The target was the tyrosine recombinase XerC from Weissella, possibly a single domain of it.

Target sequence: MFDYIERFLDYLKVERQYSDDTQRAYKSDIYEFVQFLGETNDQDETVDLTAVTALDVRVFLSHLYERGDSTRTIARKVSSLRSFYEFLERNDAIDHNPFEGVQLKKRGNICHAIL

Starting nanobody (VHH), numbered sequentially like the target: EVQLVESGGGLVQPGGSLRLSCAASGRTLSRYVMAWFRQAPGQEREFVAGIEWRLGTKLYADSVRGRFTNSRDNSKNTLYLQMNSLRAEDTAVYYCAAIARRKLRGDDPADYVDYWGQGTLVTVSS

Computed backbone of the complex, before any changes:
């Protein structure tokens, strides 16, 4: 889990040459998702980022909406997480990006996860 | 093993309301997304609404958002679906489901259902 996150952050720094602020934003978004997964699982289960499902993603996005995150904020976090999972897919850590099919539908500036 | 029993279905006029209940027994629900699916004649089962049990985070299909409200009573291990502003296209057998969060072999939520209820018929007709 943390090995993949550190490898991704190194990728952002070295290959994409993203600013420190951008790297911190990606890291923050990924750790927020990790924390969410831990809160919704039983305390005896370790979070496995390679086992994330489309349902996990939709629950997370609905959580952000219920918390009051703006449509713009949710879209930005989805973009960060999609990039992380694209990295995992390119490195053969996963077979399918769980954020690939996410569409954020606007209804008065509110995004909702659709199953 | 979880056993799910739905109730509250019936005949209602367009614009009317119904409240469905799903009583769960057997084990704790804390690792499940508890959900409602529905199946109209000739159609596949489709997701309607869900609740991630531990935090109470709610999910809705676009077709029902704003009209249906799901909820839970953790002390009774019971899931509810309040259906308002009912339309003819809401006519279906409604199923309660327990969805385990597991590695996927596909993206269809129905593929992750560990337990189904028997269903309760909702008919919306003049």
């Amino acid at each position: 889990m943390f090995d993949y996150i550190e490898r991704f952050l190194d990728y952002l720094k070295v290959e994409r040459q993203y600013s420190d602020d951008t790297q911190r934003a990606y890291k923050s978004d990924i750790y927020e998702f990790v924390q969410f997964l831990g809160e919704t699982n039983d305390q005896d289960e370790t979070v496995d980022l390679t086992a994330v499902t489309a349902l996990d993603v939709r629950v997370f996005l609905s959580h952000l909406y219920e918390r009051g995150d703006s449509t713009r904020t949710i879209a930005r976090k989805v973009s960060s997480l999609r990039s992380f999972y694209e990295f995992l897919e390119r490195n053969d850590a996963i077979d399918h990006n769980p954020f690939e099919g996410v569409q954020l539908k606007k209804r008065g500036n509110i995004c909702h996860a659709i199953l | 093993e979880v056993q799910l029993v739905e109730s509250g279905g019936g005949l209602v006029q367009p614009g009317g309301s119904l409240r469905l209940s799903c009583a769960a027994s057997g084990r704790t629900l804390s690792r499940y997304v508890m959900a409602w699916f529905r199946q109209a004649p000739g159609q596949e089962r489709e997701f309607v609404a869900g609740i991630e049990w531990r935090l109470g985070t709610k999910l809705y299909a676009d077709s029902v958002r704003g009209r249906f409200t799901n909820s839970r009573d953790n002390s009774k291990n019971t899931l509810y679906l309040q259906m308002n502003s009912l339309r003819a296209e809401d006519t279906a057998v409604y199923y309660c489901a327990a969805i385990a969060r597991r590695k996927l072999r596909g993206d269809d939520p129905a593929d992750y259902v560990d337990y189904w209820g028997q269903g309760t018929l909702v008919t919306v007709s003049s």

All structures and binding changes described here were predicted by computer, and none was measured in the laboratory.

## Mutant 1: L55->K, T57->I

In the starting nanobody's CDR2, L55 packed against target F36 and T40, and T57 against target V59, S62 and H63. The double mutant ranked about level with the start, which remained the current lead. K55 gave up F36 but formed a salt bridge with target E39, while I57 added F36 to the threonine's contacts. These gains and losses may have cancelled.

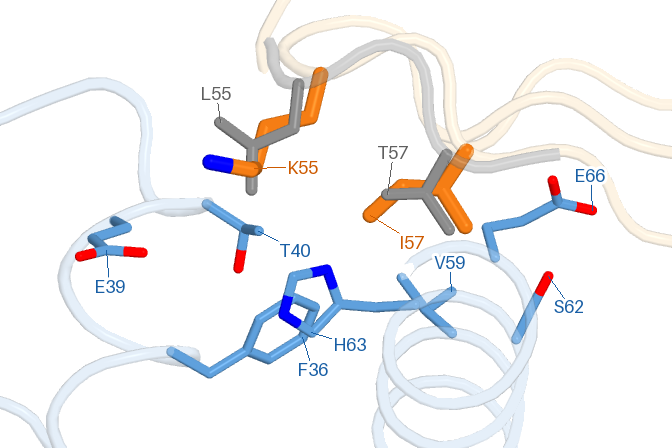
T57->I and L55->K near target F36, E39, T40, V59, S62 and H63, with old side chains in gray, new ones in orange and target residues in blue. Here and below, any dashes link polar atoms that lie close in one sampled model; the discussion ignores those that don't recur across predictions.

## Mutant 2: L55->R, K58->M

Both edits lay in CDR2, where L55 contacted target F36 and T40 and the backbone of K58 hydrogen-bonded to target S62 and E66. This mutant was expected to be a much weaker binder. It could not be placed reliably on the target. Arginine may have fitted poorly beside F36, or methionine may have removed a useful charge near E66.

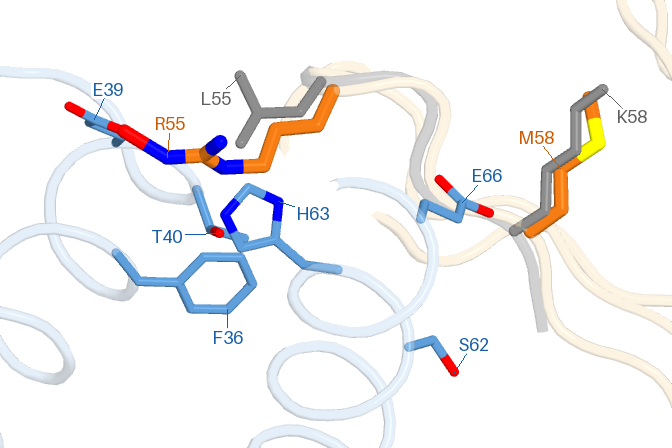
L55->R and K58->M near target F36, E39, T40, S62 and E66.

## Mutant 3: E52->D, L55->K, K103->F

In CDR2, E52 rested against target T40 and V59, and L55 against target F36 and T40. K103, in CDR3, touched target A51. The prediction put this mutant far behind, with no dependable binding geometry. Aspartate may have been too short to preserve the packing of E52, although the three edits could not be separated.

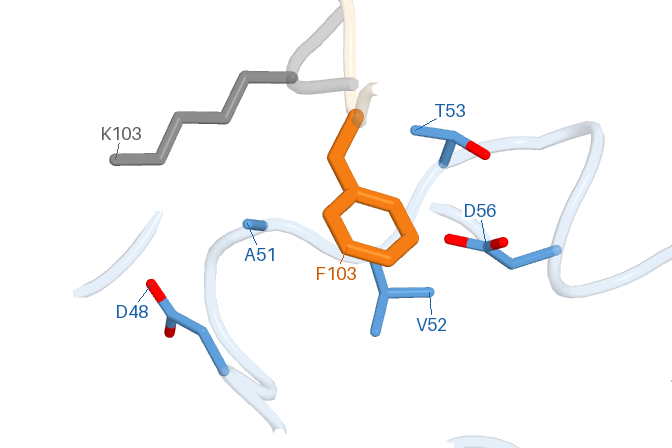
K103->F near target D48, A51, T53 and D56, with the mutant laid onto the earlier design's pose.

## Mutant 4: L55->K, K103->F

Here E52 was left intact, and the edits replaced only L55, on target F36 and T40, and K103, on target A51. The mutant ranked far lower and its position on the target was uncertain. Because L55->K had been tolerated in mutant 1, suspicion fell on the bulky, uncharged F103. However, I57 may have compensated for the lysine in that earlier mutant.

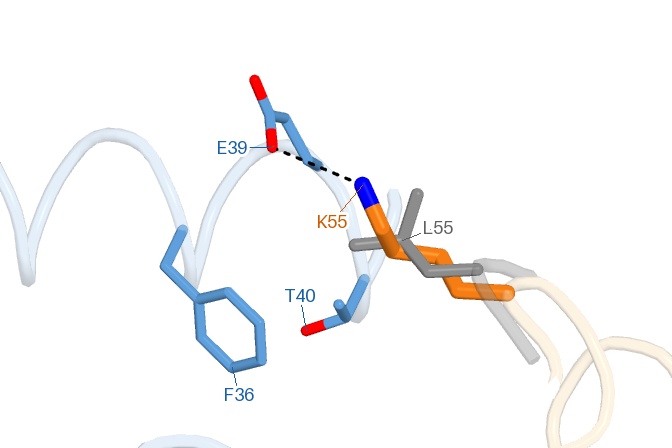
L55->K near target F36, E39 and T40.

## Mutant 5: E52->D, K103->F, R105->P

E52 lay against target T40 and V59 and K103 against target A51, whereas R105 of CDR3 had no consistent partner. Binding was predicted to be much worse, and no reliable complex emerged. The recurrence of F103, this time without K55, added to the case against it. Shortening E52 or constraining the CDR3 backbone with proline could also have contributed.

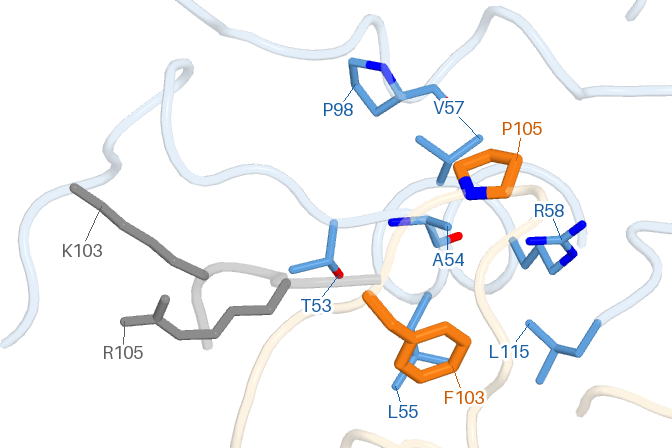
K103->F and R105->P near target T53, A54, L55 and R58, with the mutant overlaid on the earlier design's pose.

## Mutant 6: R54->G, L59->N, L104->F

In CDR2, R54 packed on target T40 and formed a salt bridge with target D42, while L59 lay against target R58 and V59. L104 of CDR3 only grazed target T53. The mutant came out far behind in the prediction and lacked a well-defined pose. Glycine left no side chain to engage the target, and polar asparagine was probably a poor substitute for leucine against V59.

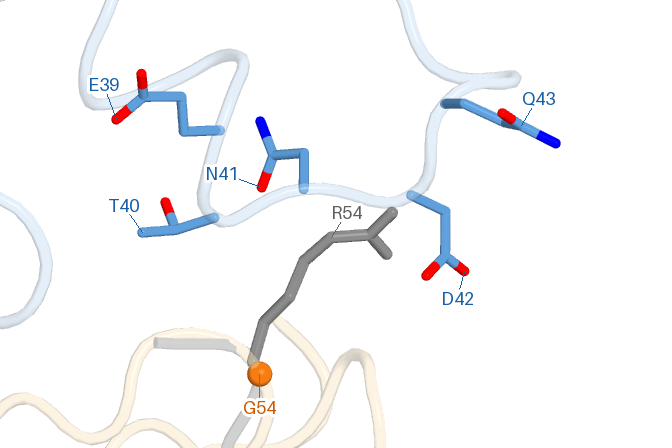
R54->G near target E39, T40, N41 and D42, with the mutant superimposed on the earlier design's pose.

## Mutant 7: R31->G, L55->V, P109->D

R31 of CDR1 formed salt bridges with target D42 and E45, L55 of CDR2 contacted target F36 and T40, and P109 of CDR3 packed on target L115. A much weaker binder was expected from this combination, for which no trustworthy placement was found. Disturbing three separate contact patches, while adding negative charge toward a largely acidic surface, may have been too much at once.

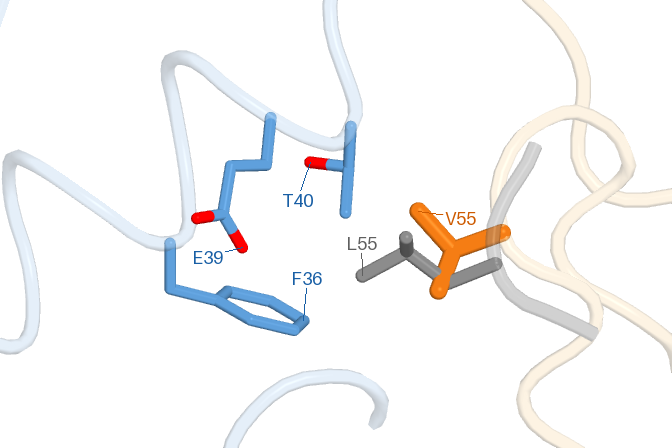
L55->V near target F36, E39 and T40.

## Mutant 8: V33->I, K103->E, R105->K

V33 of CDR1 packed on target L55. In CDR3, K103 touched target A51 and R105 made no lasting contact. The mutant ranked far below the current lead, and its docking was unresolved. The charge reversal at 103, near target D48 and D56, was a plausible cause, though isoleucine might also have crowded target L55.

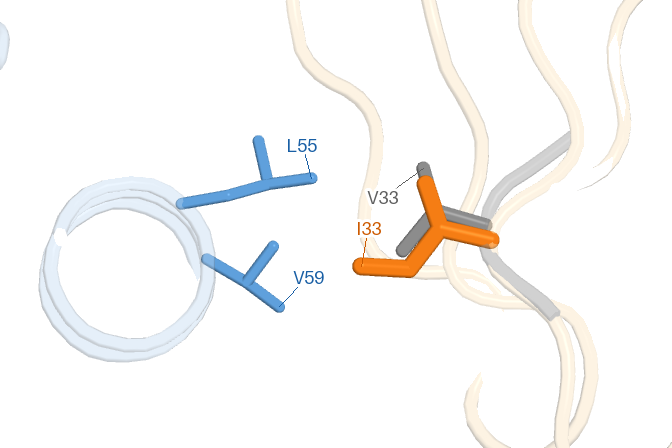
V33->I near target L55 and V59.

## Mutant 9: K58->L, A110->S

K58 of CDR2 bonded through its backbone to target S62 and E66, and A110 of CDR3 had no steady partner. This mutant was predicted to bind worse. L58 kept the backbone hydrogen bonds and S110 gained no stable contact, so the contacts did not explain the decline. A longer-range attraction between lysine and target E66 may have been lost, which would also fit mutant 2.

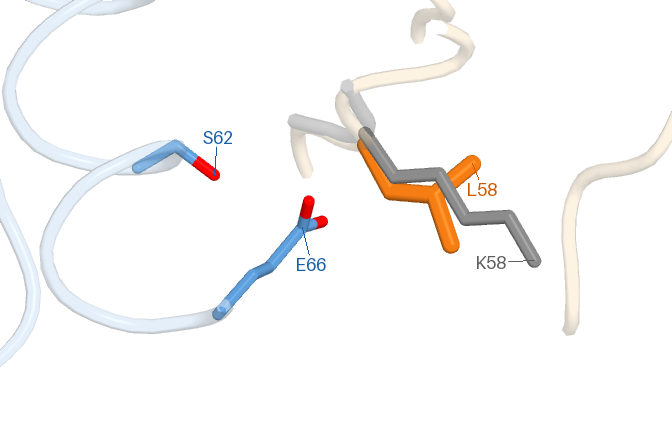
K58->L near target S62 and E66.

## Mutant 10: R54->N, T57->I, I99->M

R54 of CDR2 contacted target T40 and paired with target D42, while T57 lay on target V59, S62 and H63. I99 of CDR3 packed on target L55. The mutant came out ahead in the prediction and became the current lead, carrying all three edits forward.

N54 exchanged the salt bridge for hydrogen bonds to the backbone of target E39 and N41, and I57 and M99 kept their predecessors' partners. Elsewhere, binder R101 gained packing on target D56 and binder R105 on target H96, while binder L55 lost target F36. A short amide may have suited the backbone where the target helix gives way to a loop, and flexible methionine may have settled better against target L55. No single edit could be credited.

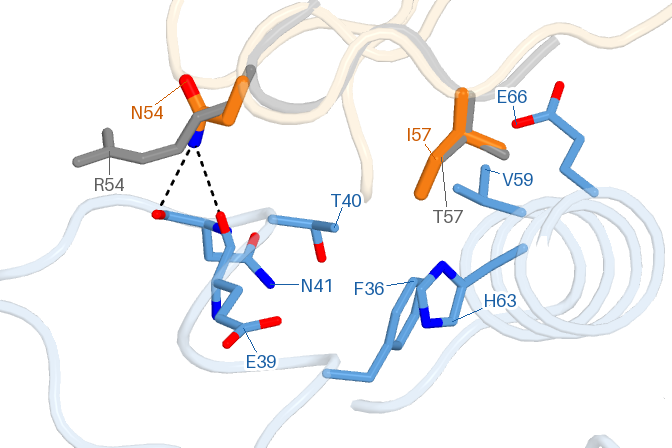
T57->I and R54->N near target E39, T40, N41, V59 and H63.

## Mutant 11: L55->R, G106->R, Y112->G

In the current lead, L55 of CDR2 packed on target E39 and T40. In CDR3, G106 brushed target A54 and Y112 rested on target L55. The mutant was expected to be a far weaker binder and had no credible pose. Removing the tyrosine ring probably deprived target L55 of hydrophobic cover, and arginine may not have fitted at 106. Both mutants containing R55 had now ranked much lower.

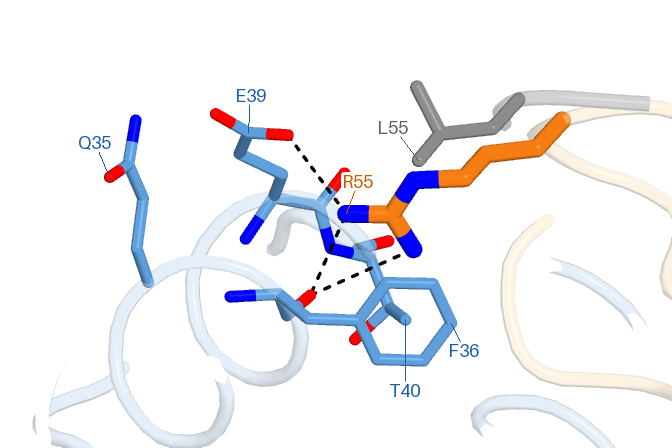
L55->R near target Q35, F36, E39 and T40.

## Mutant 12: L55->K, K103->F

The pair from mutant 4 was applied to the current lead, in which L55 contacted target E39 and T40 and K103 lightly touched target T50 and T53. It ranked lower. K55 formed a salt bridge with target E39, and F103 packed on target A51 and H96, so the new contacts offered no obvious explanation. Since mutant 1 had tolerated K55 alongside I57, the loss of lysine at 103 was the likelier cause.

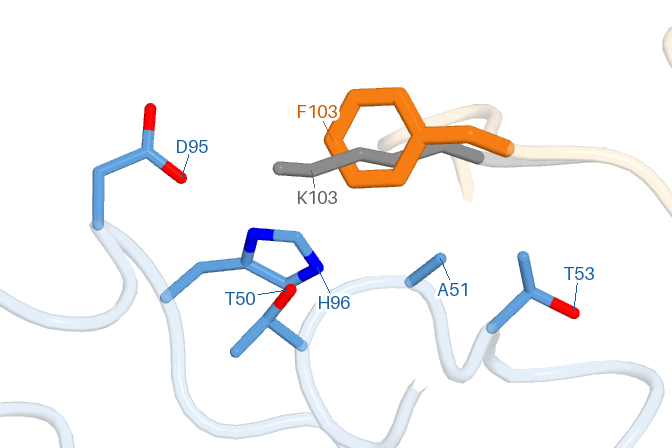
K103->F near target T50, A51, T53, D95 and H96.

## Mutant 13: R31->K, A100->T

R31 of CDR1 formed salt bridges with target D42 and E45, and A100 of CDR3 made marginal contact with target L55. Predicted binding was essentially unchanged, and the edits were not kept. K31 held no steady contact, and T100 remained peripheral. Binder S30 lost a hydrogen bond to target D42 and binder R105 left target H96, but binder R101 gained a backbone hydrogen bond with target T53 and binder P109 packed on target L115. The R31 salt bridges therefore seemed dispensable, or were offset by these gains.

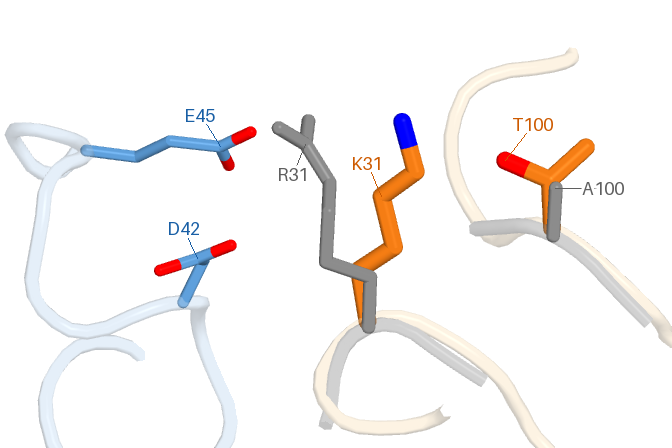
R31->K and A100->T, shown with target D42 and E45.

## Mutant 14: G56->Q, L59->T

Within CDR2, G56 just reached target E66 and L59 packed on target V59. The mutant fell far behind in the prediction, with no settled orientation on the target. As in mutant 6, a smaller polar residue at 59 probably weakened hydrophobic packing. Replacing glycine could also have strained the CDR2 turn.

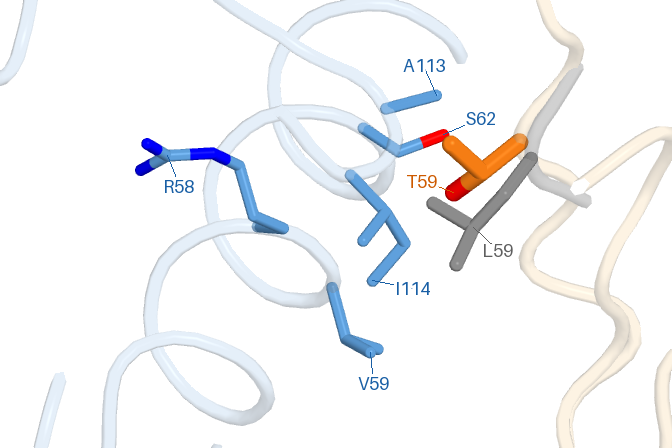
L59->T near target R58, V59 and S62, with the mutant laid over the earlier design's pose.

## Mutant 15: R102->S, D107->Y, Y112->L

All three edits lay in CDR3. R102 grazed target T53, D107 loosely approached target A54, R58, I114 and L115, and Y112 packed on target L55. The mutant was predicted to bind much worse. S102 and L112 kept the same partners, while Y107 only skimmed target H96. Binder R101, however, lost its contacts with target N41 and D56, and framework D62 lost a salt bridge to target K105. The edits may have reshaped CDR3 and shifted the whole nanobody.

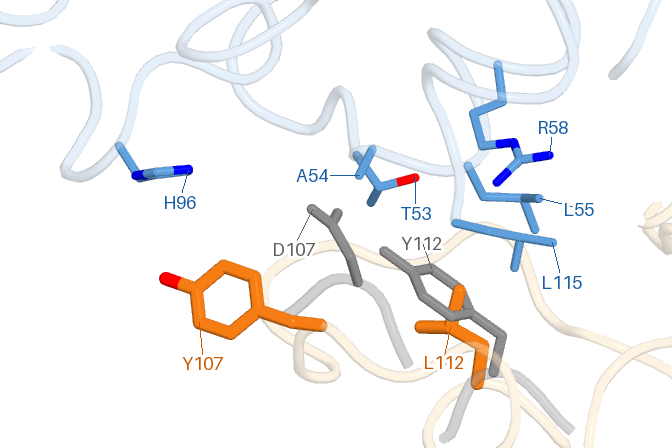
D107->Y and Y112->L near target T53, A54, L55, R58, H96 and L115.

## Mutant 16: I57->L, M99->V, K103->H

I57 of CDR2 lay on target V59, S62 and H63. In CDR3, M99 packed on target L55 and K103 brushed target T50 and T53. This combination ranked far lower and could not be docked with confidence. Leucine lacked the beta-branching shared by threonine and isoleucine, valine shortened the reach toward target L55, and histidine largely removed the charge at 103. Any of these could have been responsible.

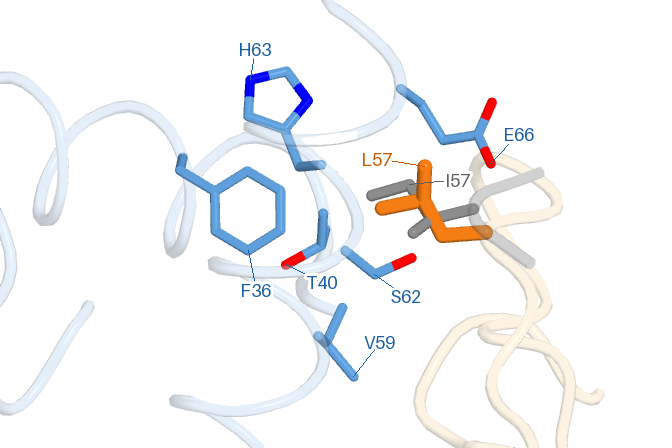
I57->L near target F36, T40, V59, S62 and H63.

## Mutant 17: T28->S, I57->T

T28 of CDR1 had no consistent target contact, and I57 of CDR2 packed on target V59, S62 and H63. The mutant was expected to be a stronger binder and became the current lead with both edits. S28 also lacked a steady partner, and the restored T57 kept the same three, but binder L55 regained target F36. The smaller threonine may have let CDR2 settle closer, although an indirect effect of S28 could not be excluded. This suggested that the gain in mutant 10 had come from N54, M99 or both.

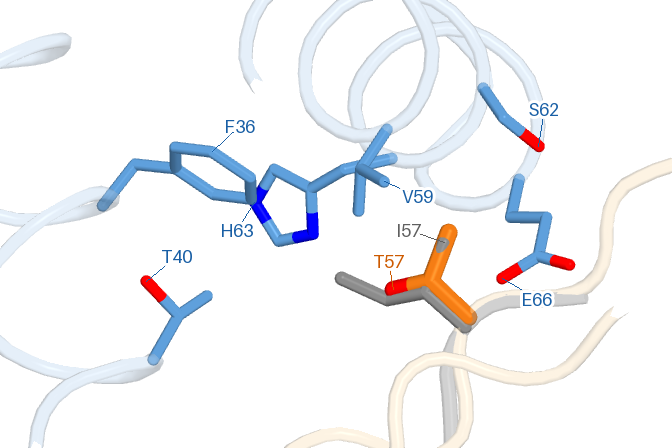
I57->T near target F36, T40, V59, S62 and H63.

## Final design and target preferences

Mutant 17 was the best design overall. It differed from the start by T28->S, R54->N and I99->M and ranked far higher, with a predicted interface of moderate confidence.

Final sequence: EVQLVESGGGLVQPGGSLRLSCAASGRSLSRYVMAWFRQAPGQEREFVAGIEWNLGTKLYADSVRGRFTNSRDNSKNTLYLQMNSLRAEDTAVYYCAAMARRKLRGDDPADYVDYWGQGTLVTVSS

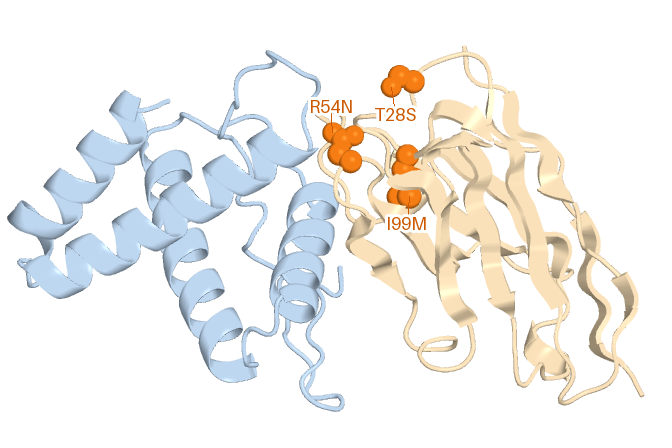
The whole final complex, with the target in pale blue, the binder in pale orange and the side chains that differ from the start as orange spheres.

The predictions favored nonpolar cover for the target's helical face. Binder V33, M99 and Y112 surrounded target L55, binder L55 packed on target F36, E39 and T40, and binder E52 and L59 flanked target V59. A small, beta-branched threonine at 57 suited target V59, S62 and H63.

Around this core, the favored contacts were polar. Binder N54 hydrogen-bonded to the backbone of target E39, T40 and N41. Binder R101 bonded to target T40 and N41 and formed a salt bridge with target D56, while the backbone of binder K58 engaged target S62 and E66. Framework D62 paired with target K105.

Most edits were tested in combination, so the cautions remained inferences. The predictions favored keeping lysine at binder positions 58 and 103, since every mutant replacing either ranked lower. They also disfavored aspartate at 52, arginine at 55, small polar residues at 59 and loss of the tyrosine at 112. Salt bridges alone were a poor guide: gaining one to target E39 brought no predicted advantage, and the best design had given up that of binder R54 with target D42.